Side-chain swaps in a minibinder against a DUF2132 domain-containing protein

Target, DUF2132 domain-containing protein: MTVHASKDPLHGVTLEMQVNSLVAQYGWPELSKRININCFKNDPSVKSSLKFLRRTPWARAEVEALYLASLSESQPDSAPPASDDPWANWREDKT

Starting minibinder: SLSLQEKLDVIEHYRMNVQNKHSFKRSLRKLKRRLKSGGLSRRERRRVRAKYRRYKRIHRATKQAMREVAAEHPELAALVEEEDRRRRNN

In silico complex, binder last:
């Protein structure tokens, strides 16, 4: 199995670069809705976020996934809806 | 032995995992209700089911990370668990 490193969109992209990009694109409130991480909600900063993410593999995976999705949204072709959040599209909100 | 800062880091990390565990559990309930209620197209159902499976894996991973911290630092994990229990009961 051979992976082409030059086609990997994460090649050379550090975790810090991913977080900076997501914060620039979404801001902390929207980022916290898309990824349920308290450091994005409570007194958020890039430094505190990296501290949690470095210790938490599942959270890094969520950040990577959102970062990859954000590359499509950061371009002004505006093809998709404003958000692909599943609860934004459904009408059932009963407890 | 852990320094004070290292203990605070463990506590904060565990506290965040507790909050994340609760948040993903709530999300899983919502997704399951949506799958049960009907009214989804085949494409929508596939998307919601895929998100449910992803969140299920994360919820399991979060619980596993908490167990690992509790095994290594049982006093710190117990402190946070008691804090969480009081907050949820009030």
């Amino acid at each position: 199995m051979t992976v082409h490193a030059s086609k990997d969109p994460l090649h050379g992209v550090t975790l810090e670069m991913q977080v900076n990009s997501l914060v620039a694109q979404y801001g902390w409130p929207e980022l916290s809705k898309r990824i349920n991480i308290n450091c994005f909600k409570n007194d958020p900063s890039v430094k505190s976020s990296l501290k949690f993410l470095r210790r938490t593999p599942w959270a890094r995976a969520e950040v990577e996934a959102l970062y990859l999705a954000s590359l499509s949204e950061s371009q002004p072709d505006s093809a998709p809806p404003a958000s692909d959040d599943p609860w934004a599209n459904w009408r059932e909100d009963k407890t | 032995s852990l320094s004070l800062q290292e203990k605070l880091d463990v506590i904060e990390h565990y506290r965040m995992n507790v909050q994340n565990k609760h948040s993903f559990k709530r999300s899983l309930r919502k997704l399951k209700r949506r799958l049960k209620s009907g009214g989804l197209s085949r494409r929508e159902r596939r998307r919601v089911r895929a998100k449910y499976r992803r969140y299920k894996r994360i919820h399991r991973a979060t619980k596993q990370a908490m167990r690992e911290v509790a095994a290594e630092h049982p006093e710190l994990a117990a402190l946070v668990e008691e804090e969480d229990r009081r907050r949820r009961n009030n």

All structures and binding changes described here are computed predictions, and none comes from a laboratory measurement.

1. Q: D9, on the binder's first helix, forms a salt bridge with target K51. What does D9->N do? A: Predicted affinity decreases sharply, and the starting design remains the incumbent. The mutant has no reliable placement on the target. Asparagine keeps the size of aspartate but drops its charge, so the attraction to the lysine probably matters.

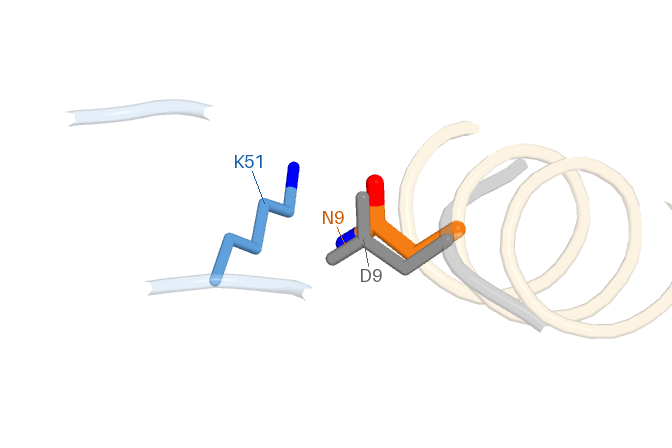
D9->N beside target K51, with the old side chain gray, the new one orange and target residues blue. Here and below, any dashes link polar atoms that lie close in one sampled model; some don't hold up in repeat predictions, and the text doesn't count them.

2. Q: Binder F24, further along that helix, rests against target N36. How does F24->I fare? A: It scores below the incumbent, and its position on the target is uncertain. Isoleucine is also hydrophobic, but its branched shape may be a poor substitute for a flat ring.

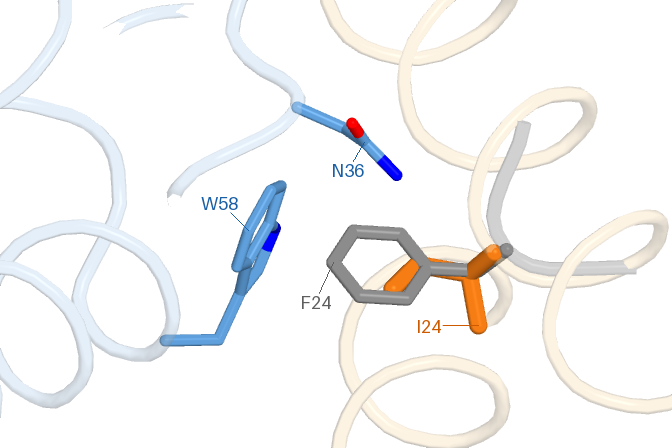
F24->I with target N36 and W58.

3. Q: H13, on the binder's first helix, lies against target F52 and R55 and hydrogen-bonds to T56. What follows from H13->N? A: The mutant is expected to be a weaker binder. No clear bound arrangement emerges. Asparagine can hydrogen-bond too, but presumably offers less packing surface than the histidine ring.

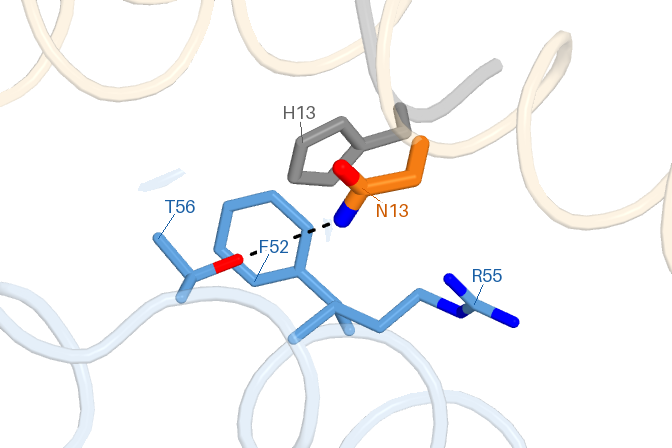
H13->N with target F52, R55 and T56.

4. Q: On the binder's first helix, N20 only grazes target I37, N38, F52 and W58, while K30 makes no lasting contact. What about N20->Y + K30->R? A: Predicted affinity decreases, and the docking becomes uncertain. Tyrosine may be too bulky for the space among those target residues, though the effects of the two swaps cannot be separated.

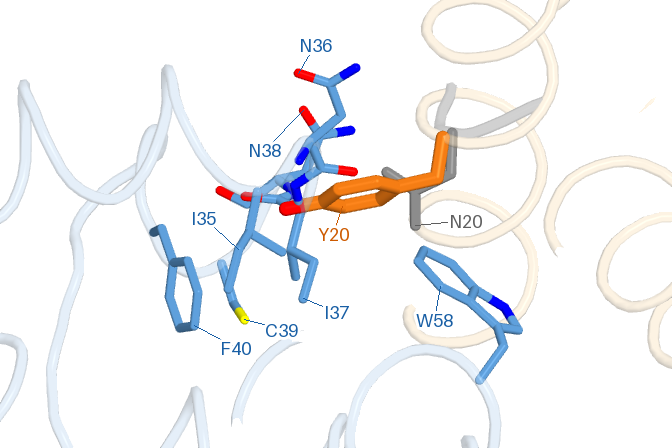
N20->Y with target residues I35 through F40 and W58.

5. Q: Binder N17, on the first helix, brushes target F52, T56 and W58, and binder R54, on the second, forms a salt bridge with target E62. Where does N17->T + R54->K land? A: Far below the incumbent, with no dependable model of the complex. Lysine keeps the charge but lacks arginine's broad hydrogen-bonding group, and threonine branches close to the helix backbone. Either could be responsible.

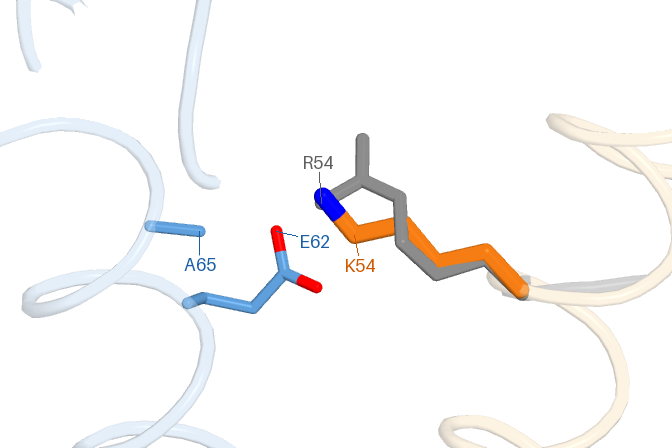
R54->K with target E62 and A65.

6. Q: The binder's own R34, on the first helix, has no consistent partner on the target. Does R34->Y matter? A: Predicted affinity is essentially unchanged, so the swap is not kept. The binder shifts in the model, but the tyrosine finds no regular partner either, which may explain the indifference.

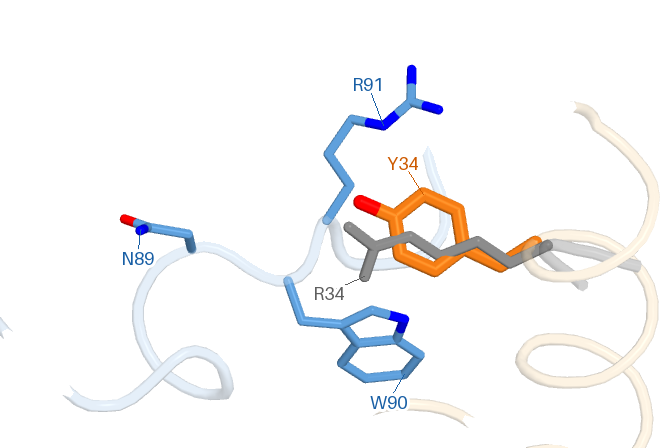
Binder R34->Y with target N89, W90 and R91.

7. Q: Binder F24 contacts target N36, whereas R33 on the same binder helix touches nothing steadily. What comes of F24->A + R33->E? A: This is expected to be a much weaker binder, and it cannot be placed with confidence. Removing the ring is a plausible cause, given the isoleucine mutant, but the charge reversal may contribute.

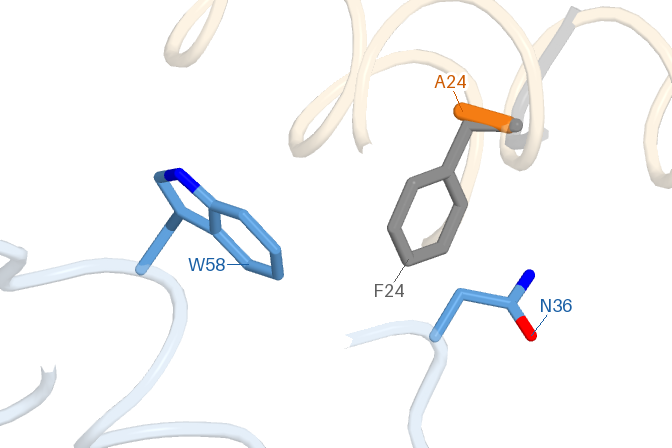
F24->A with target N36 and W58.

8. Q: Suppose the binder ring lying against target N36 gains a hydroxyl. How does F24->Y score? A: It falls far below the incumbent, and no convincing complex is predicted. The site may lack room for the hydroxyl, or may bury it without a hydrogen-bond partner.

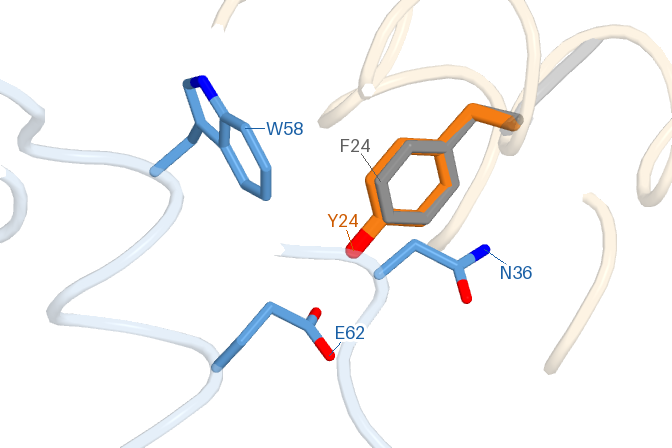
F24->Y with target N36, W58 and E62.

9. Q: Binder N20 makes only glancing contact with target I37, N38, F52 and W58. What happens with N20->D? A: Predicted affinity increases greatly, and this mutant becomes the incumbent. D20 packs against target I37 and W58 and hydrogen-bonds to both the backbone and side chain of N38. Binder F24 also gains packing with target I37, and binder T62 with target W58. A carboxylate accepts hydrogen bonds through both oxygens, which probably anchors it at N38 and helps seat both helices.

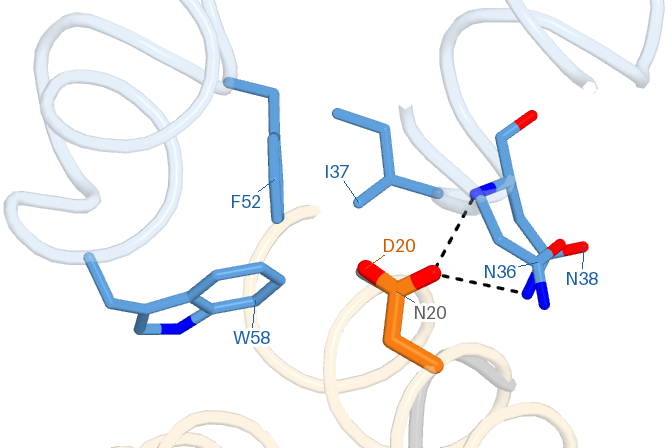
N20->D with target N36, I37, N38, F52 and W58.

10. Q: Binder R54 now hydrogen-bonds to the backbone of target R34 as well as pairing with target E62. What is the effect of R54->A? A: The mutant scores far below the incumbent, with no well-defined binding position. A methyl group can supply neither interaction, so the second helix likely loses an anchor.

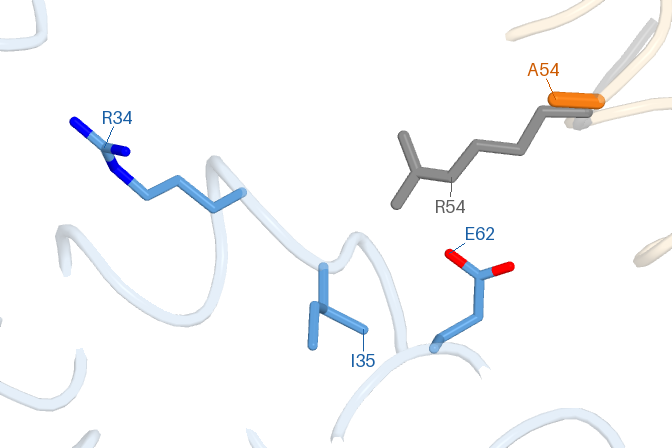
R54->A with target R34, I35 and E62.

11. Q: Binder F24 now sits against target N36, I37 and W58, while S41, in a binder loop, has no regular contact. How does F24->W + S41->A compare? A: Predicted affinity decreases steeply, and the bound arrangement is unresolved. The swaps are not tested separately, but an oversized indole would fit the pattern, since every replacement of F24 has come with a loss.

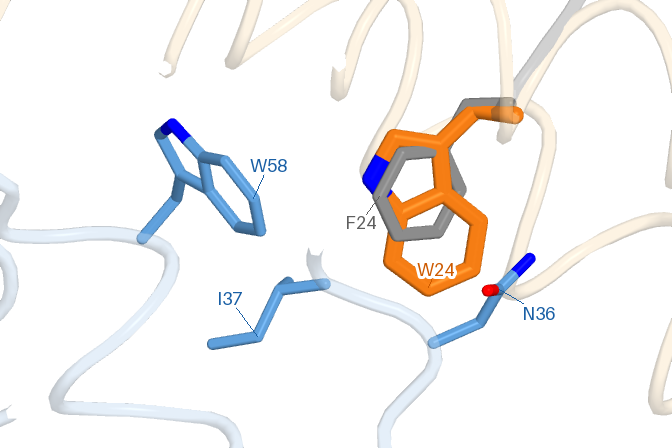
F24->W with target N36, I37 and W58.

12. Q: E44, on the binder's second helix, makes no persistent contact with the target. What does E44->Y bring? A: It scores level with the incumbent and is not carried forward. The tyrosine lies against target P86 and W87, and the backbone of binder D9 gains a hydrogen bond to target R55. The contacts do not explain why these additions bring no benefit.

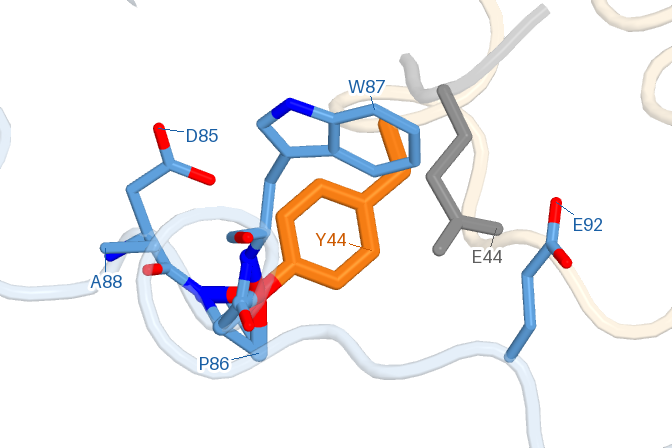
E44->Y with target D85, P86, W87, A88 and E92.

13. Q: Binder Q19, on the first helix, hydrogen-bonds through its backbone to target N38, and binder A65, on the second, has no stable contact. What about Q19->T + A65->H? A: This is expected to be a stronger binder, and both swaps join D20 in the incumbent. T19 packs against target N38, while H65 meets target T56 and hydrogen-bonds to the backbone of R55. Binder H13 loses its hydrogen bond to target T56. The longer reach of H65 may extend the interface, but neither swap can be credited alone.

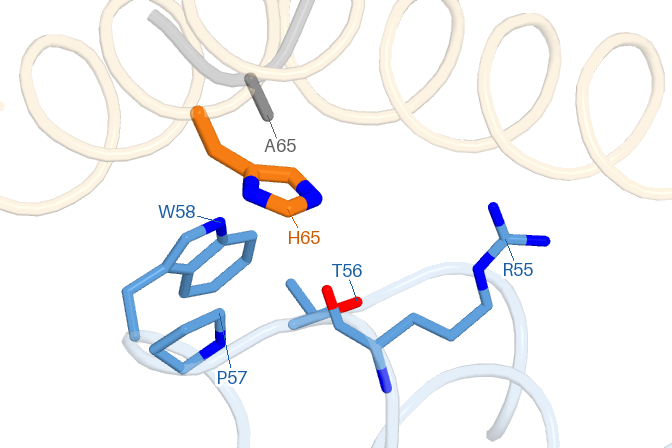
Binder A65->H with target R55, T56, P57 and W58.

14. Q: T62, on the binder's second helix, leans on target W58. What does T62->F do there? A: Predicted affinity decreases by a wide margin, and the mutant has no trustworthy placement. Aromatic rings often pack well together, but phenylalanine is probably too large for the space threonine occupies.

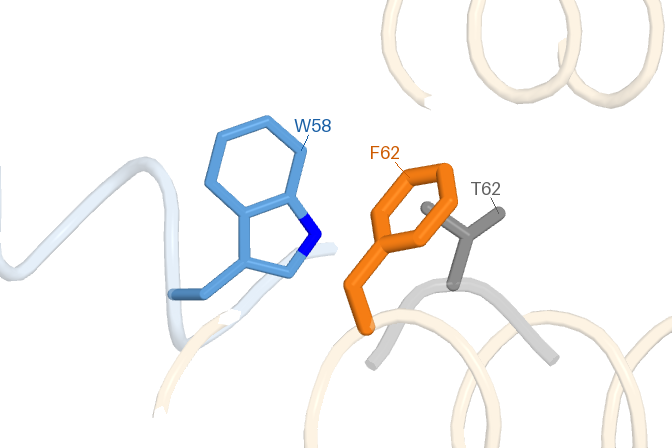
T62->F with target W58.

15. Q: Binder D9 still forms its salt bridge with target K51. How does D9->W fare? A: It is expected to be a far weaker binder. Tryptophan packs against K51, but the salt bridge is gone and the binder shifts. Together with the asparagine mutant, this suggests that neither similar shape nor extra surface replaces the negative charge.

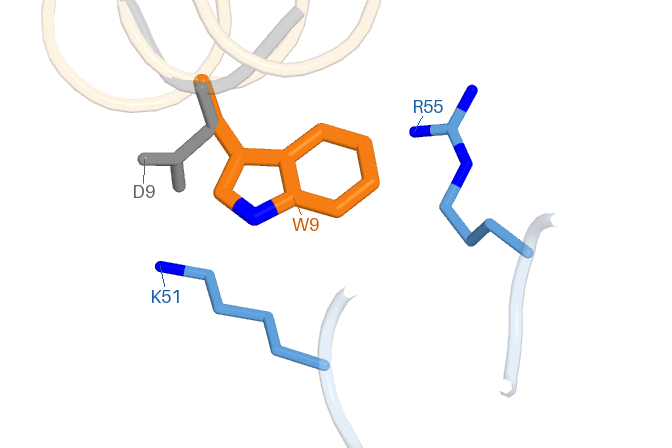
D9->W with target K51 and R55.

16. Q: E12, on the binder's first helix, also forms a salt bridge with target K51. What follows from E12->Q? A: Predicted affinity stays about the same, and the incumbent stands. Glutamine keeps no regular contact with the target. This bridge seems dispensable, perhaps because binder D9 already pairs with the same lysine.

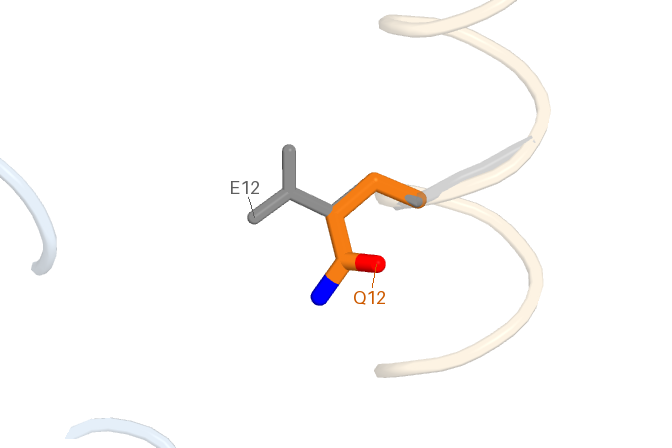
E12->Q on the binder, with no target residue near enough to be drawn.

17. Q: Binder T62 packs against target W58. Where does T62->I land? A: It scores above the incumbent and takes its place. Isoleucine keeps the contact with W58, while binder H13 gains packing with target T56 and binder N17 gains a hydrogen bond to target W58. Branched like threonine but wholly nonpolar, isoleucine probably suits the indole surface without the bulk of phenylalanine.

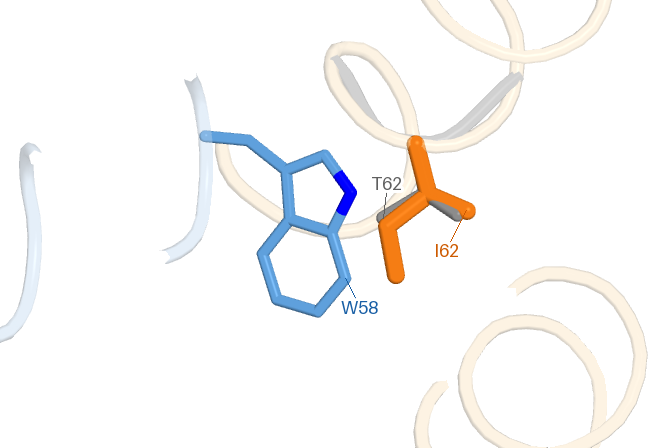
T62->I with target W58.

18. Q: Binder N17 now hydrogen-bonds to target W58. What is the result of N17->F? A: A large decrease in predicted affinity. The ring lies against target F52, but the hydrogen bond disappears. Binder D20 and H65 also lose their packing with target W58, as does binder H13 with target T56. A bulky group here seems to disturb the surrounding fit.

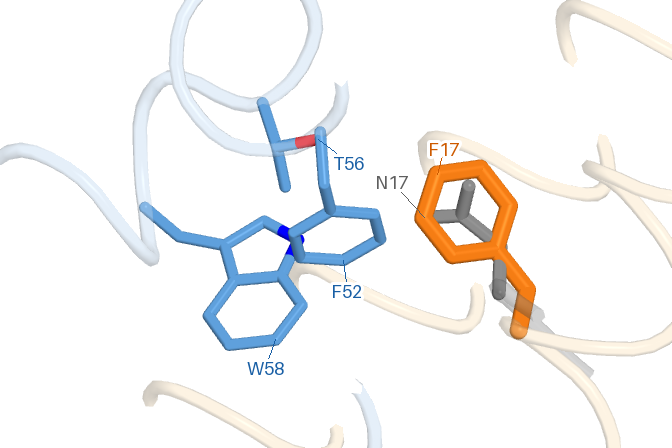
N17->F with target F52, T56 and W58.

19. Q: Binder H13 rests against target F52, R55 and T56. How does H13->F compare? A: It scores below the incumbent, which is retained. Phenylalanine still touches target F52 and R55 but trades T56 for K51. Since asparagine also loses ground here, the site may favor histidine's combination of a compact ring and polar atoms.

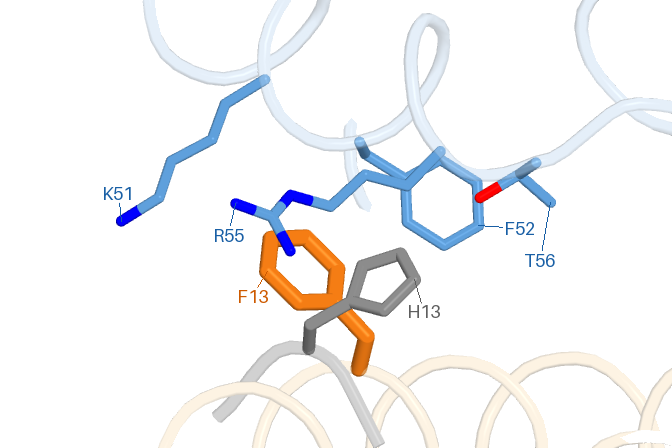
H13->F with target K51, F52, R55 and T56.

The best design overall carries Q19->T + N20->D + T62->I + A65->H. It is expected to be a much stronger binder than the starting design, and its interface is modelled with confidence.

Final sequence: SLSLQEKLDVIEHYRMNVTDKHSFKRSLRKLKRRLKSGGLSRRERRRVRAKYRRYKRIHRAIKQHMREVAAEHPELAALVEEEDRRRRNN

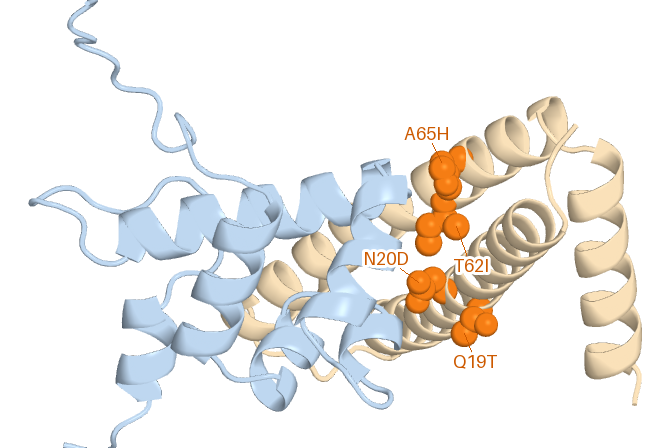
The whole final complex, with the target pale blue, the binder pale orange and the side chains that differ from the start as orange spheres.

What does this target want from a binder? The predictions favor two helices fitted closely around target W58. On the first, an aspartate at binder position 20 gives the largest gain, packing against target I37 and W58 and hydrogen-bonding to the N38 backbone. Nearby, they favor phenylalanine at binder position 24 against target N36 and I37, a small polar asparagine at 17 toward target W58, and histidine at 13 against target F52, R55 and T56. Aspartate is preferred at binder position 9, although the final model shows its backbone bonding to target R55 rather than the earlier salt bridge with K51.

On the binder's second helix, the predictions favor arginine at 54, reaching target E62 and the backbone of target R34, and a medium-sized hydrophobic isoleucine at 62. Binder T19 and H65 are supported only as a pair. Binder M16 and I58 also pack against the target, but no mutant tests them.

The swaps to avoid, by these predictions, are those that remove the charge at binder position 9 or 54, replace H13 or F24, or put a large aromatic ring at 17, 62 or probably 20. Those tried at binder positions 12, 34 and 44 make little predicted difference, even where a contact is gained or lost.